The target is methylated-DNA--protein-cysteine methyltransferase from Pseudomonadota.

Target sequence: MPALSMHSPVGDLTLFAEDDAIVALEWGWGSFQDPSPLLLRAKAALDAYFDEDAPLPDDLPLNPHGTAYRQKVWAALRQIPLGETRSYAEIAAVAGGSARAVGGANAANPIPILIPCHRVLGSSGMGGYSGGDGLATKRILLDLEQRIRAR

Starting binder sequence: SRIKFSEMSEEELDALFEKAQGFSLPDLKGLALIAKRDAEGNPALKERIIEAARRPKDNPEFADRFIRLLQ

Predicted starting complex, target first:
Amino acid sequence: MPALSMHSPVGDLTLFAEDDAIVALEWGWGSFQDPSPLLLRAKAALDAYFDEDAPLPDDLPLNPHGTAYRQKVWAALRQIPLGETRSYAEIAAVAGGSARAVGGANAANPIPILIPCHRVLGSSGMGGYSGGDGLATKRILLDLEQRIRAR
Amino acid sequence: SRIKFSEMSEEELDALFEKAQGFSLPDLKGLALIAKRDAEGNPALKERIIEAARRPKDNPEFADRFIRLLQ
């Protein structure tokens, strides 16, 4: 199972790949390292995103495992441009379901950062974030993307 | 040290899941990905893995955490 850990401003991250697609990004450093060319490309893209304020590429193959509904939500998230945000209700209008069902799919996102669940906000504020250090991580990602967009 | 669930005895599964209660999130995720791959097309093996994951009692939330990652 290809796996690669990396350091980042939002803590240590571990990427997993299967069949030449990224299937997971988990918070923390893994004990097993088995890098592939794809995972090395993904690490280089994330390094540039965090350290050089570079946009993430749109050609990394992702294969998030989940229900058909959750995959619709995650596909809708990938359409949110870097530096923009949407409400949970706006994503529900595209993907189906309710704002609450979109929230559940966001929390279940197996590839955070690369599938940008951090770009979805609540009606009166940040909403939630279940990855990394919670809302602090969401705030770091949003601020970084504003800097990238301002360039 | 390669894990293959289809080749493990019940005793080996129990030892693995006793140890896995202390795994970090990425190591637990990696284990769940291996389990999902090994159980593909083999519902009897999937059930056996789930039952083994439920046997450790030191962390009652462990089994639910692992089974969610297995999905």

Every structure and binding effect described here is a computer prediction, not a measurement.

## Round 1

L25E+P26F+K29Y is predicted to diminish binding sharply relative to the starting design, which stays the current lead. All three positions lie in the binder's second helix: L25 rests against target E26, P26 nestles among target T14, E26, G28, W29 and G30, and K29 lies across target F16 and A24. The variant has no reliable placement on the target. A carboxylate beside target E26 and a bulky ring in the proline's spot are both plausible causes.

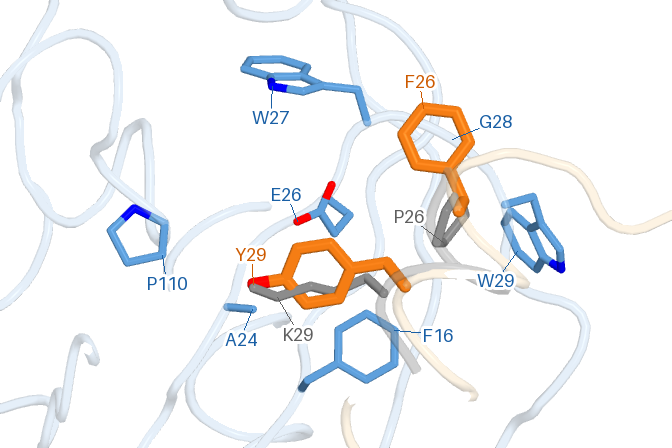
P26F+K29Y, with old side chains in gray, new ones in orange, and target residues including F16, E26 and W29 in blue. Throughout, dashed lines are the polar contacts of just the one model drawn; the discussion ignores those that don't recur across predictions.

## Round 2

With P26S+D27N+L33K, the modelled interaction gets much weaker. In the current lead, D27 hydrogen-bonds to target S31, including its backbone, and L33 sits against target F16 and V23. No dependable complex emerges after the change. The set removes the proline ring, neutralizes the aspartate and brings a charge to a hydrophobic patch, any of which could hurt.

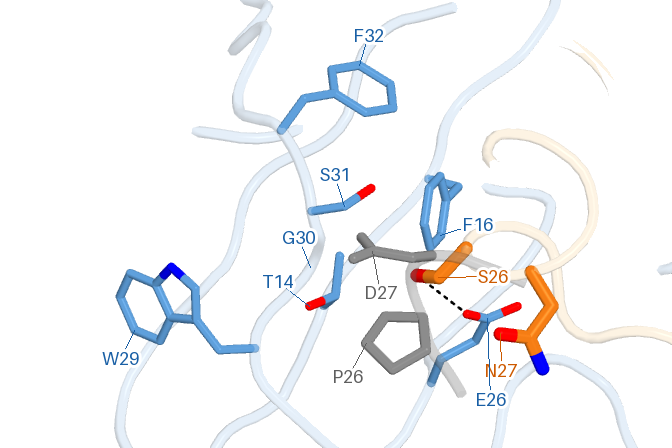
P26S+D27N near target T14, W29, G30 and S31.

## Round 3

D27L on its own is predicted to diminish binding severely. Leucine's side chain cannot make the hydrogen bonds that aspartate forms with target S31, and the binder's position becomes uncertain. That suggests this small polar contact is an important anchor.

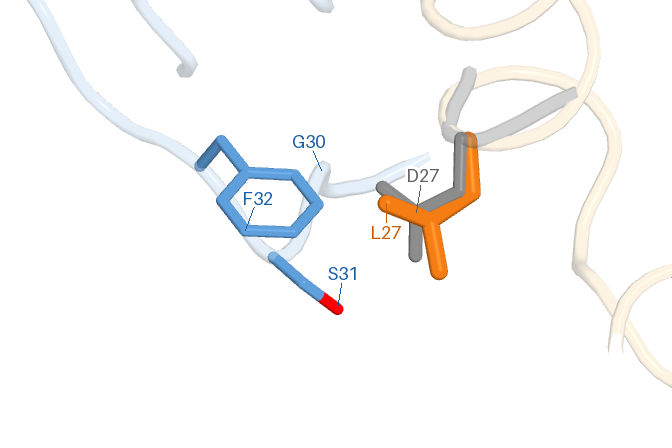
D27L overlaid on the earlier design's pose, beside target G30, S31 and F32.

## Round 4

D27E+L33M+I34Q makes the modelled interaction far weaker, leaving no trustworthy binding mode. Glutamate keeps the charge of binder D27 but adds a methylene, which may misalign it with target S31. Meanwhile, methionine replaces the branched leucine against target F16 and V23, and glutamine replaces an isoleucine that only grazes target M1. Their separate costs cannot be read from this round.

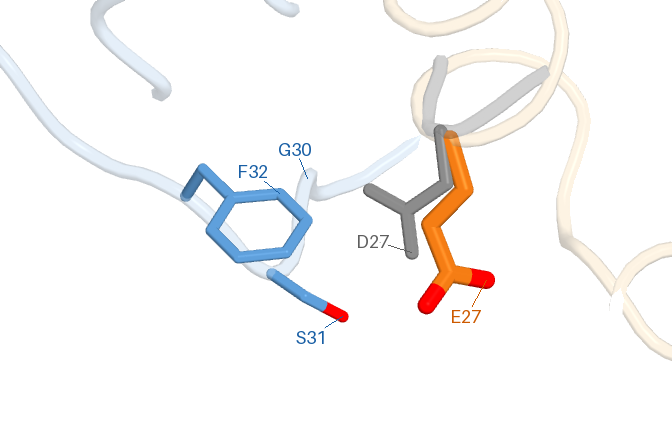
D27E superimposed on the earlier pose, with target G30, S31 and F32.

## Round 5

The single substitution D38Q, in the second helix, is predicted to diminish binding greatly. Binder D38 has no consistent contact with the target, yet the variant cannot be placed with confidence. The contacts do not explain this result.

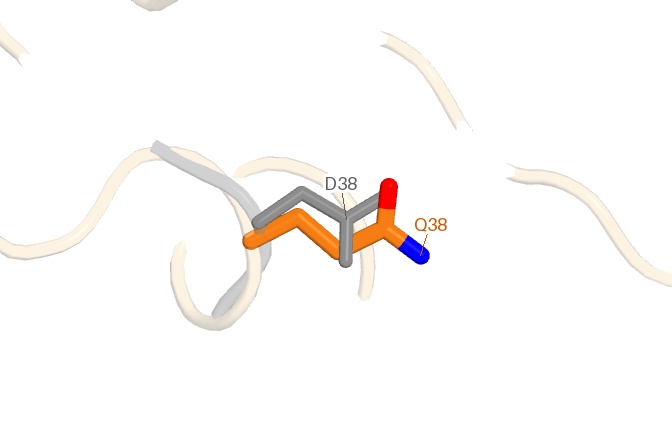
D38Q laid onto the earlier pose, with no target residue close enough to draw.

## Round 6

Under L25A+D27E+L33F, the modelled interaction becomes much weaker. The set trims the side chain against target E26, lengthens the acid that bonds to target S31, and puts an aromatic ring where leucine meets target F16 and V23. The new contacts are too uncertain to describe, but keeping the charge at binder position 27 and the hydrophobicity at 33 is evidently not enough in this combination.

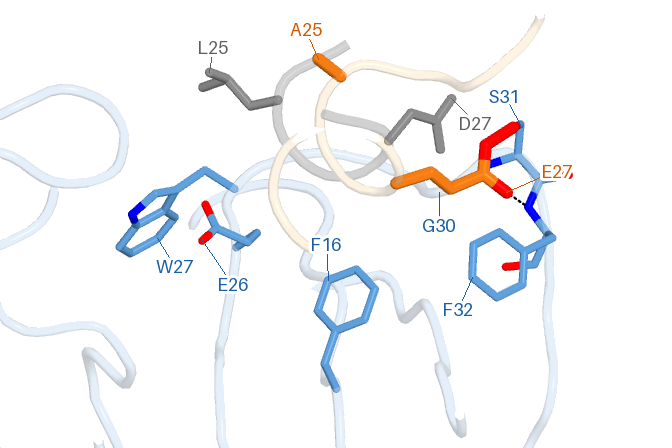
D27E+L25A with target E26, W27, S31 and F32.

## Round 7

S24A+L25A+R48A is predicted to boost binding, and this design becomes the current lead. Binder position 24, in a loop, gives up a faint contact with target W29. Position 25 goes from leaning on target E26 to just brushing E26 and W27, while position 48, in the third helix, has no regular target contact before or after.

The gains appear at neighbouring binder residues: P26 now also meets target F16, and K29 reaches target E26. Less bulk at the start of the second helix may let it settle more closely, though no one alanine can be given the credit.

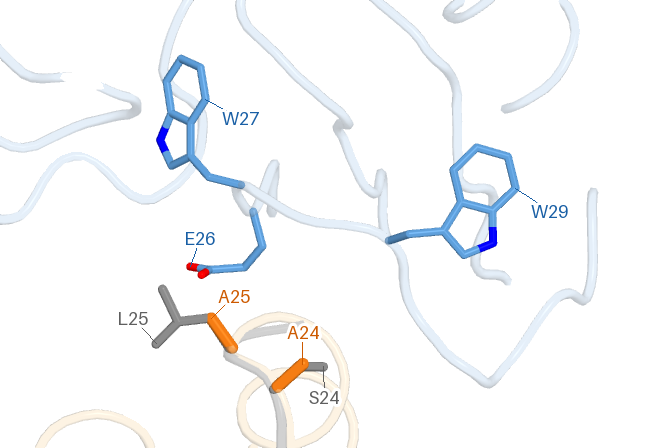
L25A+S24A next to target E26, W27 and W29.

## Round 8

K29E+L33V+K36I+R37P leaves the modelled interaction far weaker than that of the current lead, with no well-defined complex. Binder K29 lies against target F16, A24 and E26, so glutamate there would probably face a like charge. Valine shortens the reach of L33 toward target M1, F16 and V23, and isoleucine cannot reproduce the hydrogen bond from K36 to target H65. Binder R37 only skims target E18, but a proline there could distort the helix.

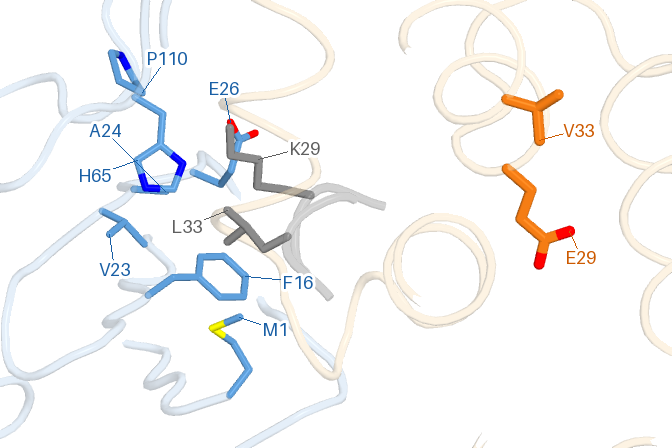
L33V+K29E placed on the earlier pose, with target F16, V23, A24 and E26.

## Round 9

L33S alone is predicted to diminish binding drastically. The leucine covers a nonpolar patch made of target M1, F16 and V23, whereas the serine variant finds no convincing position. Serine is probably too small and too polar to bury that surface, and it also favours a helix less.

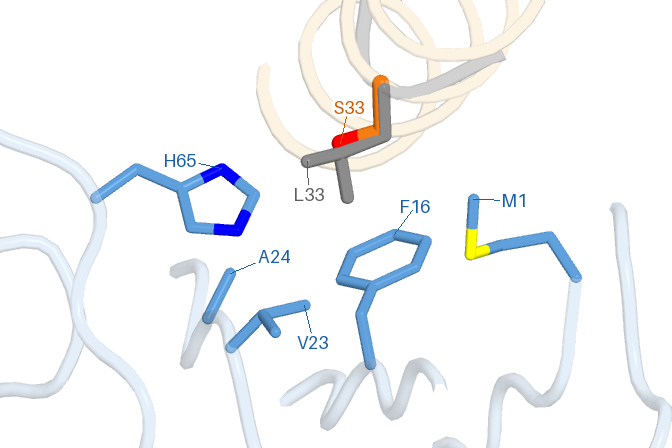
L33S overlaid on the earlier pose, near target M1, F16 and V23.

## Round 10

After P26K+K29E+I34V, the modelled interaction is much weaker and the docking is unreliable. Binder P26 fits against target T14, F16, E26 and the G28 to G30 loop, a niche that seems ill suited to a long, charged lysine. K29E again risks repulsion from target E26, and valine trims the isoleucine that rests on target M1 in the current lead.

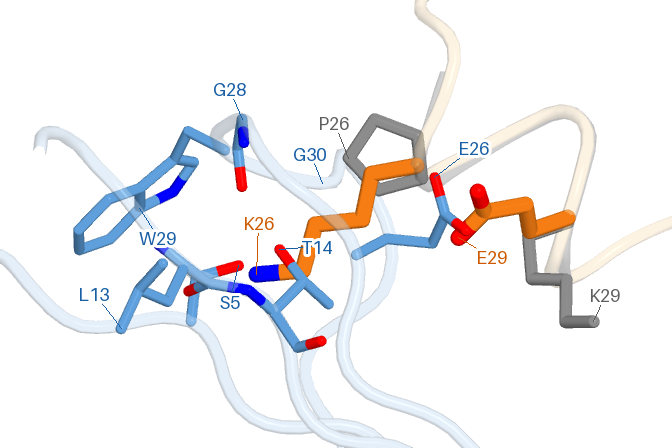
P26K+K29E superimposed on the earlier pose, with target T14, E26, G28 and W29.

## Round 11

A25L+P26A+L33M+R55K is predicted to diminish binding by a wide margin, and no clear binding mode remains. Leucine restores bulk beside target E26 and W27, alanine removes the proline ring from its niche, and methionine reshapes the contact with target M1, F16 and V23. Binder R55, in the third helix, makes no lasting target contact, so the other three substitutions are the likelier causes.

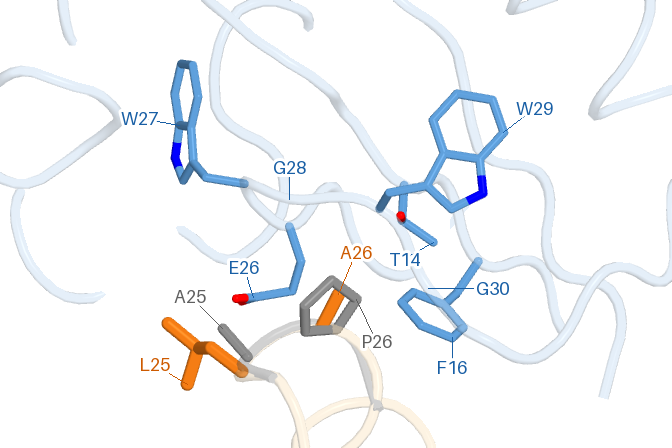
P26A+A25L laid onto the earlier pose, among target T14, F16, E26, W27 and W29.

## Round 12

With G30S in the binder's second helix, the modelled interaction gets weaker, so the glycine stays. Glycine hardly reaches target F16, while serine sits against it, but binder I34 loses its packing against target M1. Even a small side chain here may nudge the helix out of its preferred seat.

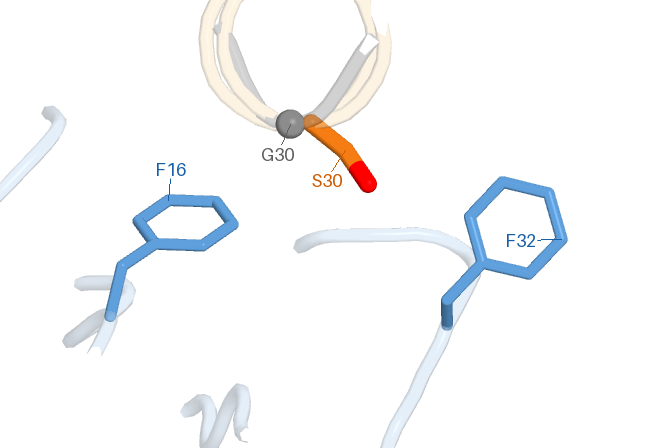
Binder G30S beside target F16 and F32.

## Round 13

K29R is predicted to boost binding and is carried into the current lead. Like lysine, arginine lies across target F16 and A24, but its contact with target E26 is now a salt bridge. The longer side chain and broad guanidinium group probably let it reach the carboxylate while its stem still covers the nonpolar surface. Binder I34 loses its packing against target M1 here too, so that contact appears expendable.

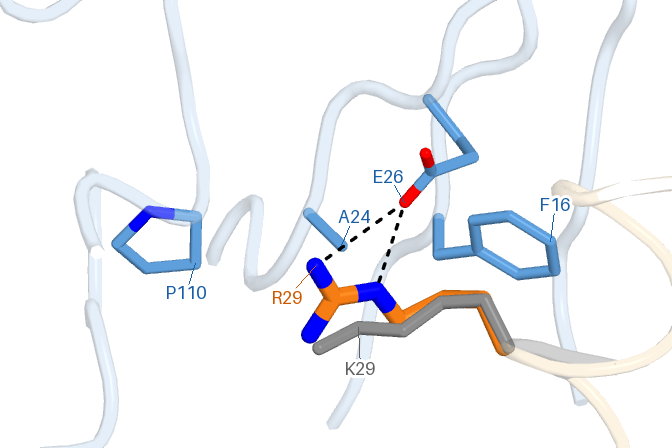
K29R with target F16, A24, E26 and P110.

## Round 14

E10A+D38Q+E40A+K46L makes the modelled interaction stronger, and all four substitutions join the current lead. They sit in the binder's first helix, second helix, a loop and third helix, respectively, and none holds a target contact before or after. At the interface, binder R29 adds packing against target E26 to its salt bridge, while A25 eases away from that residue.

The effect is presumably indirect, perhaps through the binder's fold or its reduced negative charge. D38Q fared very badly alone in round 5, so its effect seems to depend on the surrounding sequence.

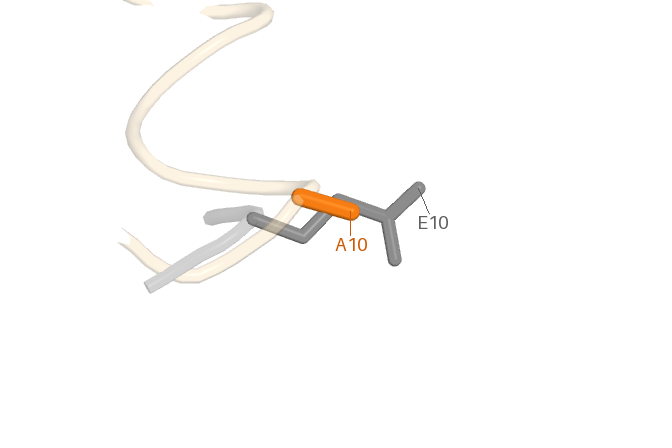
E10A, with no target residue near enough to be shown.

## Round 15

P26A+L33E+I34M+R37H is predicted to diminish binding steeply, and the variant has no credible placement. In the current lead, R37 forms salt bridges with target E18 and D19, which a shorter, mostly neutral histidine is unlikely to keep. The set also shrinks binder P26 and puts an acid against the nonpolar target residues M1, F16 and V23. Binder I34 has only a glancing contact with target M1 to lose.

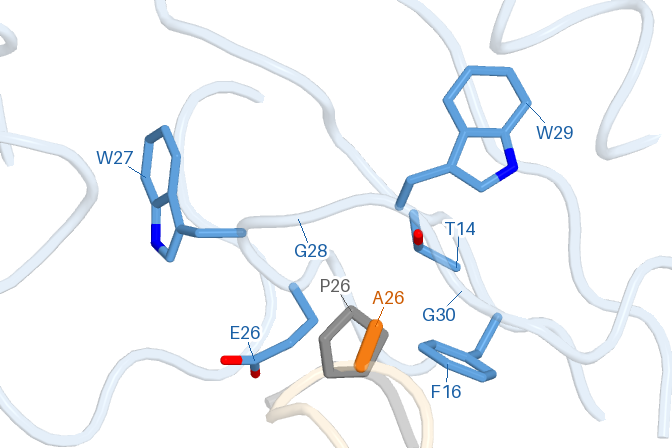
P26A among target T14, F16 and the stretch from E26 to G30.

## Round 16

With L33M by itself, the modelled interaction gets far weaker. Methionine touches the same target residues as leucine: M1, F16 and V23. The losses come a turn along the helix, where binder K36 stops packing against target H65 and R37 loses its salt bridges to target E18 and D19. Leucine's branched shape may therefore set how the rest of the helix lies. This substitution could also have contributed to the outcomes of rounds 4 and 11.

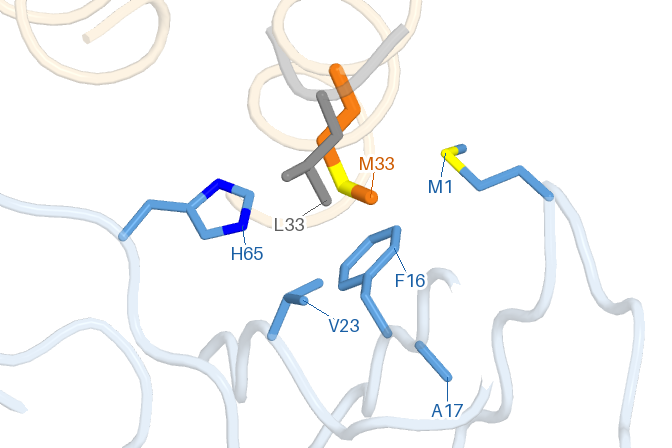
L33M with target M1, F16, V23 and H65.

## Round 17

A25N+D27E+R29K+L33M is predicted to diminish binding heavily, leaving the complex poorly defined. Asparagine adds a polar group near target E26 and W27, and glutamate lengthens the side chain that bonds to target S31. R29K reverses the favourable step of round 13, and L33M is already very costly alone, so these mostly conservative swaps carry several likely penalties.

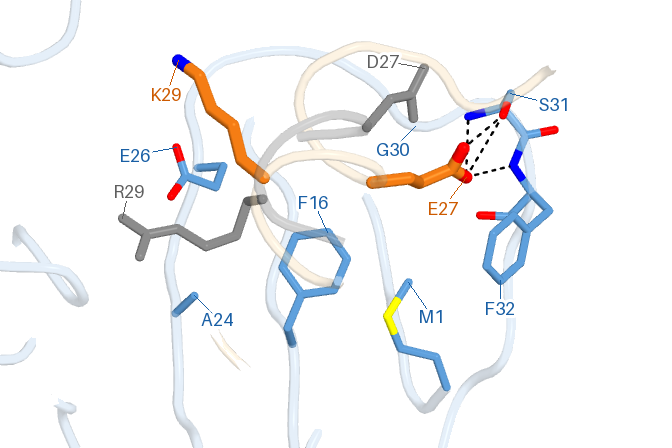
D27E+R29K near target F16, A24, E26 and S31.

## Round 18

For A25L+D27N+L33I, the modelled interaction is much weaker, and the current lead stands. The variant's contacts cannot be assigned reliably. Asparagine can still hydrogen-bond but lacks the carboxylate presented to target S31, while isoleucine branches closer to the backbone and may fit target M1, F16 and V23 less well. Leucine at binder position 25 also returns the bulk removed in round 7.

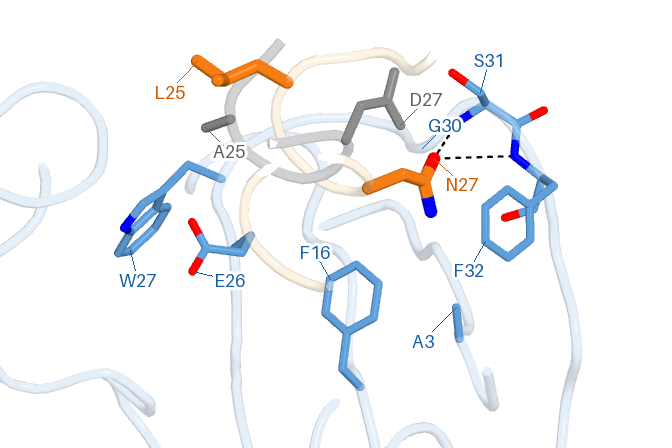
D27N+A25L beside target E26, W27, S31 and F32.

## What this target wants from a binder

The best design is the one from round 14, which combines E10A+S24A+L25A+K29R+D38Q+E40A+K46L+R48A. Its modelled interaction is far stronger than that of the starting design, and its interface is predicted with confidence.

Final binder sequence: SRIKFSEMSAEELDALFEKAQGFAAPDLRGLALIAKRQAAGNPALLEAIIEAARRPKDNPEFADRFIRLLQ

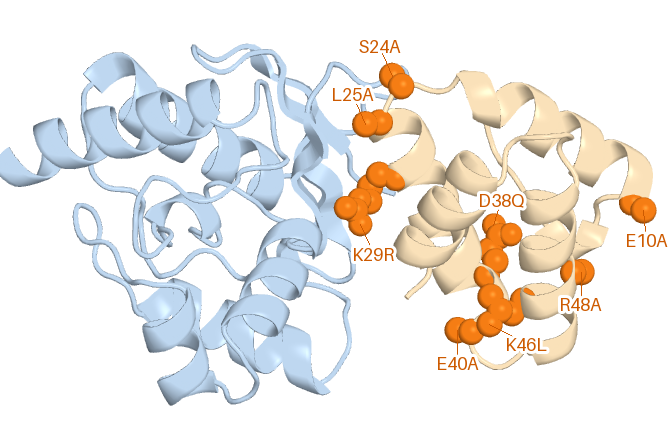
The whole final complex, with the target in pale blue, the binder in pale orange and side chains that differ from the start as orange spheres.

The predictions favour an interface carried by the binder's second helix. They prefer a compact proline at position 26, tucked against target T14, F16 and E26 through G30, although it was only ever replaced alongside other residues. Single substitutions give firmer support for aspartate at 27, hydrogen-bonded to target S31, for arginine at 29, lying over target F16 and A24 and pairing with E26, and for leucine at 33, covering target M1, F16 and V23. Farther along, binder K36 hydrogen-bonds to target H65 and binder R37 pairs with target E18 and D19, which suggests keeping long basic side chains there, though neither was tested alone.

Around these anchors, the predictions lean toward small residues: glycine at binder position 30 and, on the evidence of a combined change, alanine at 24 and 25. They argue against a hydrophobic replacement at 27 and against serine or even methionine at 33. Every combination with an acid at 29, or with glutamate or asparagine at 27, also fares badly. The favoured approach is to preserve the shapes at 26, 27 and 33, complement the target's acidic residues with arginine, and judge substitutions away from the interface in the context of the full sequence.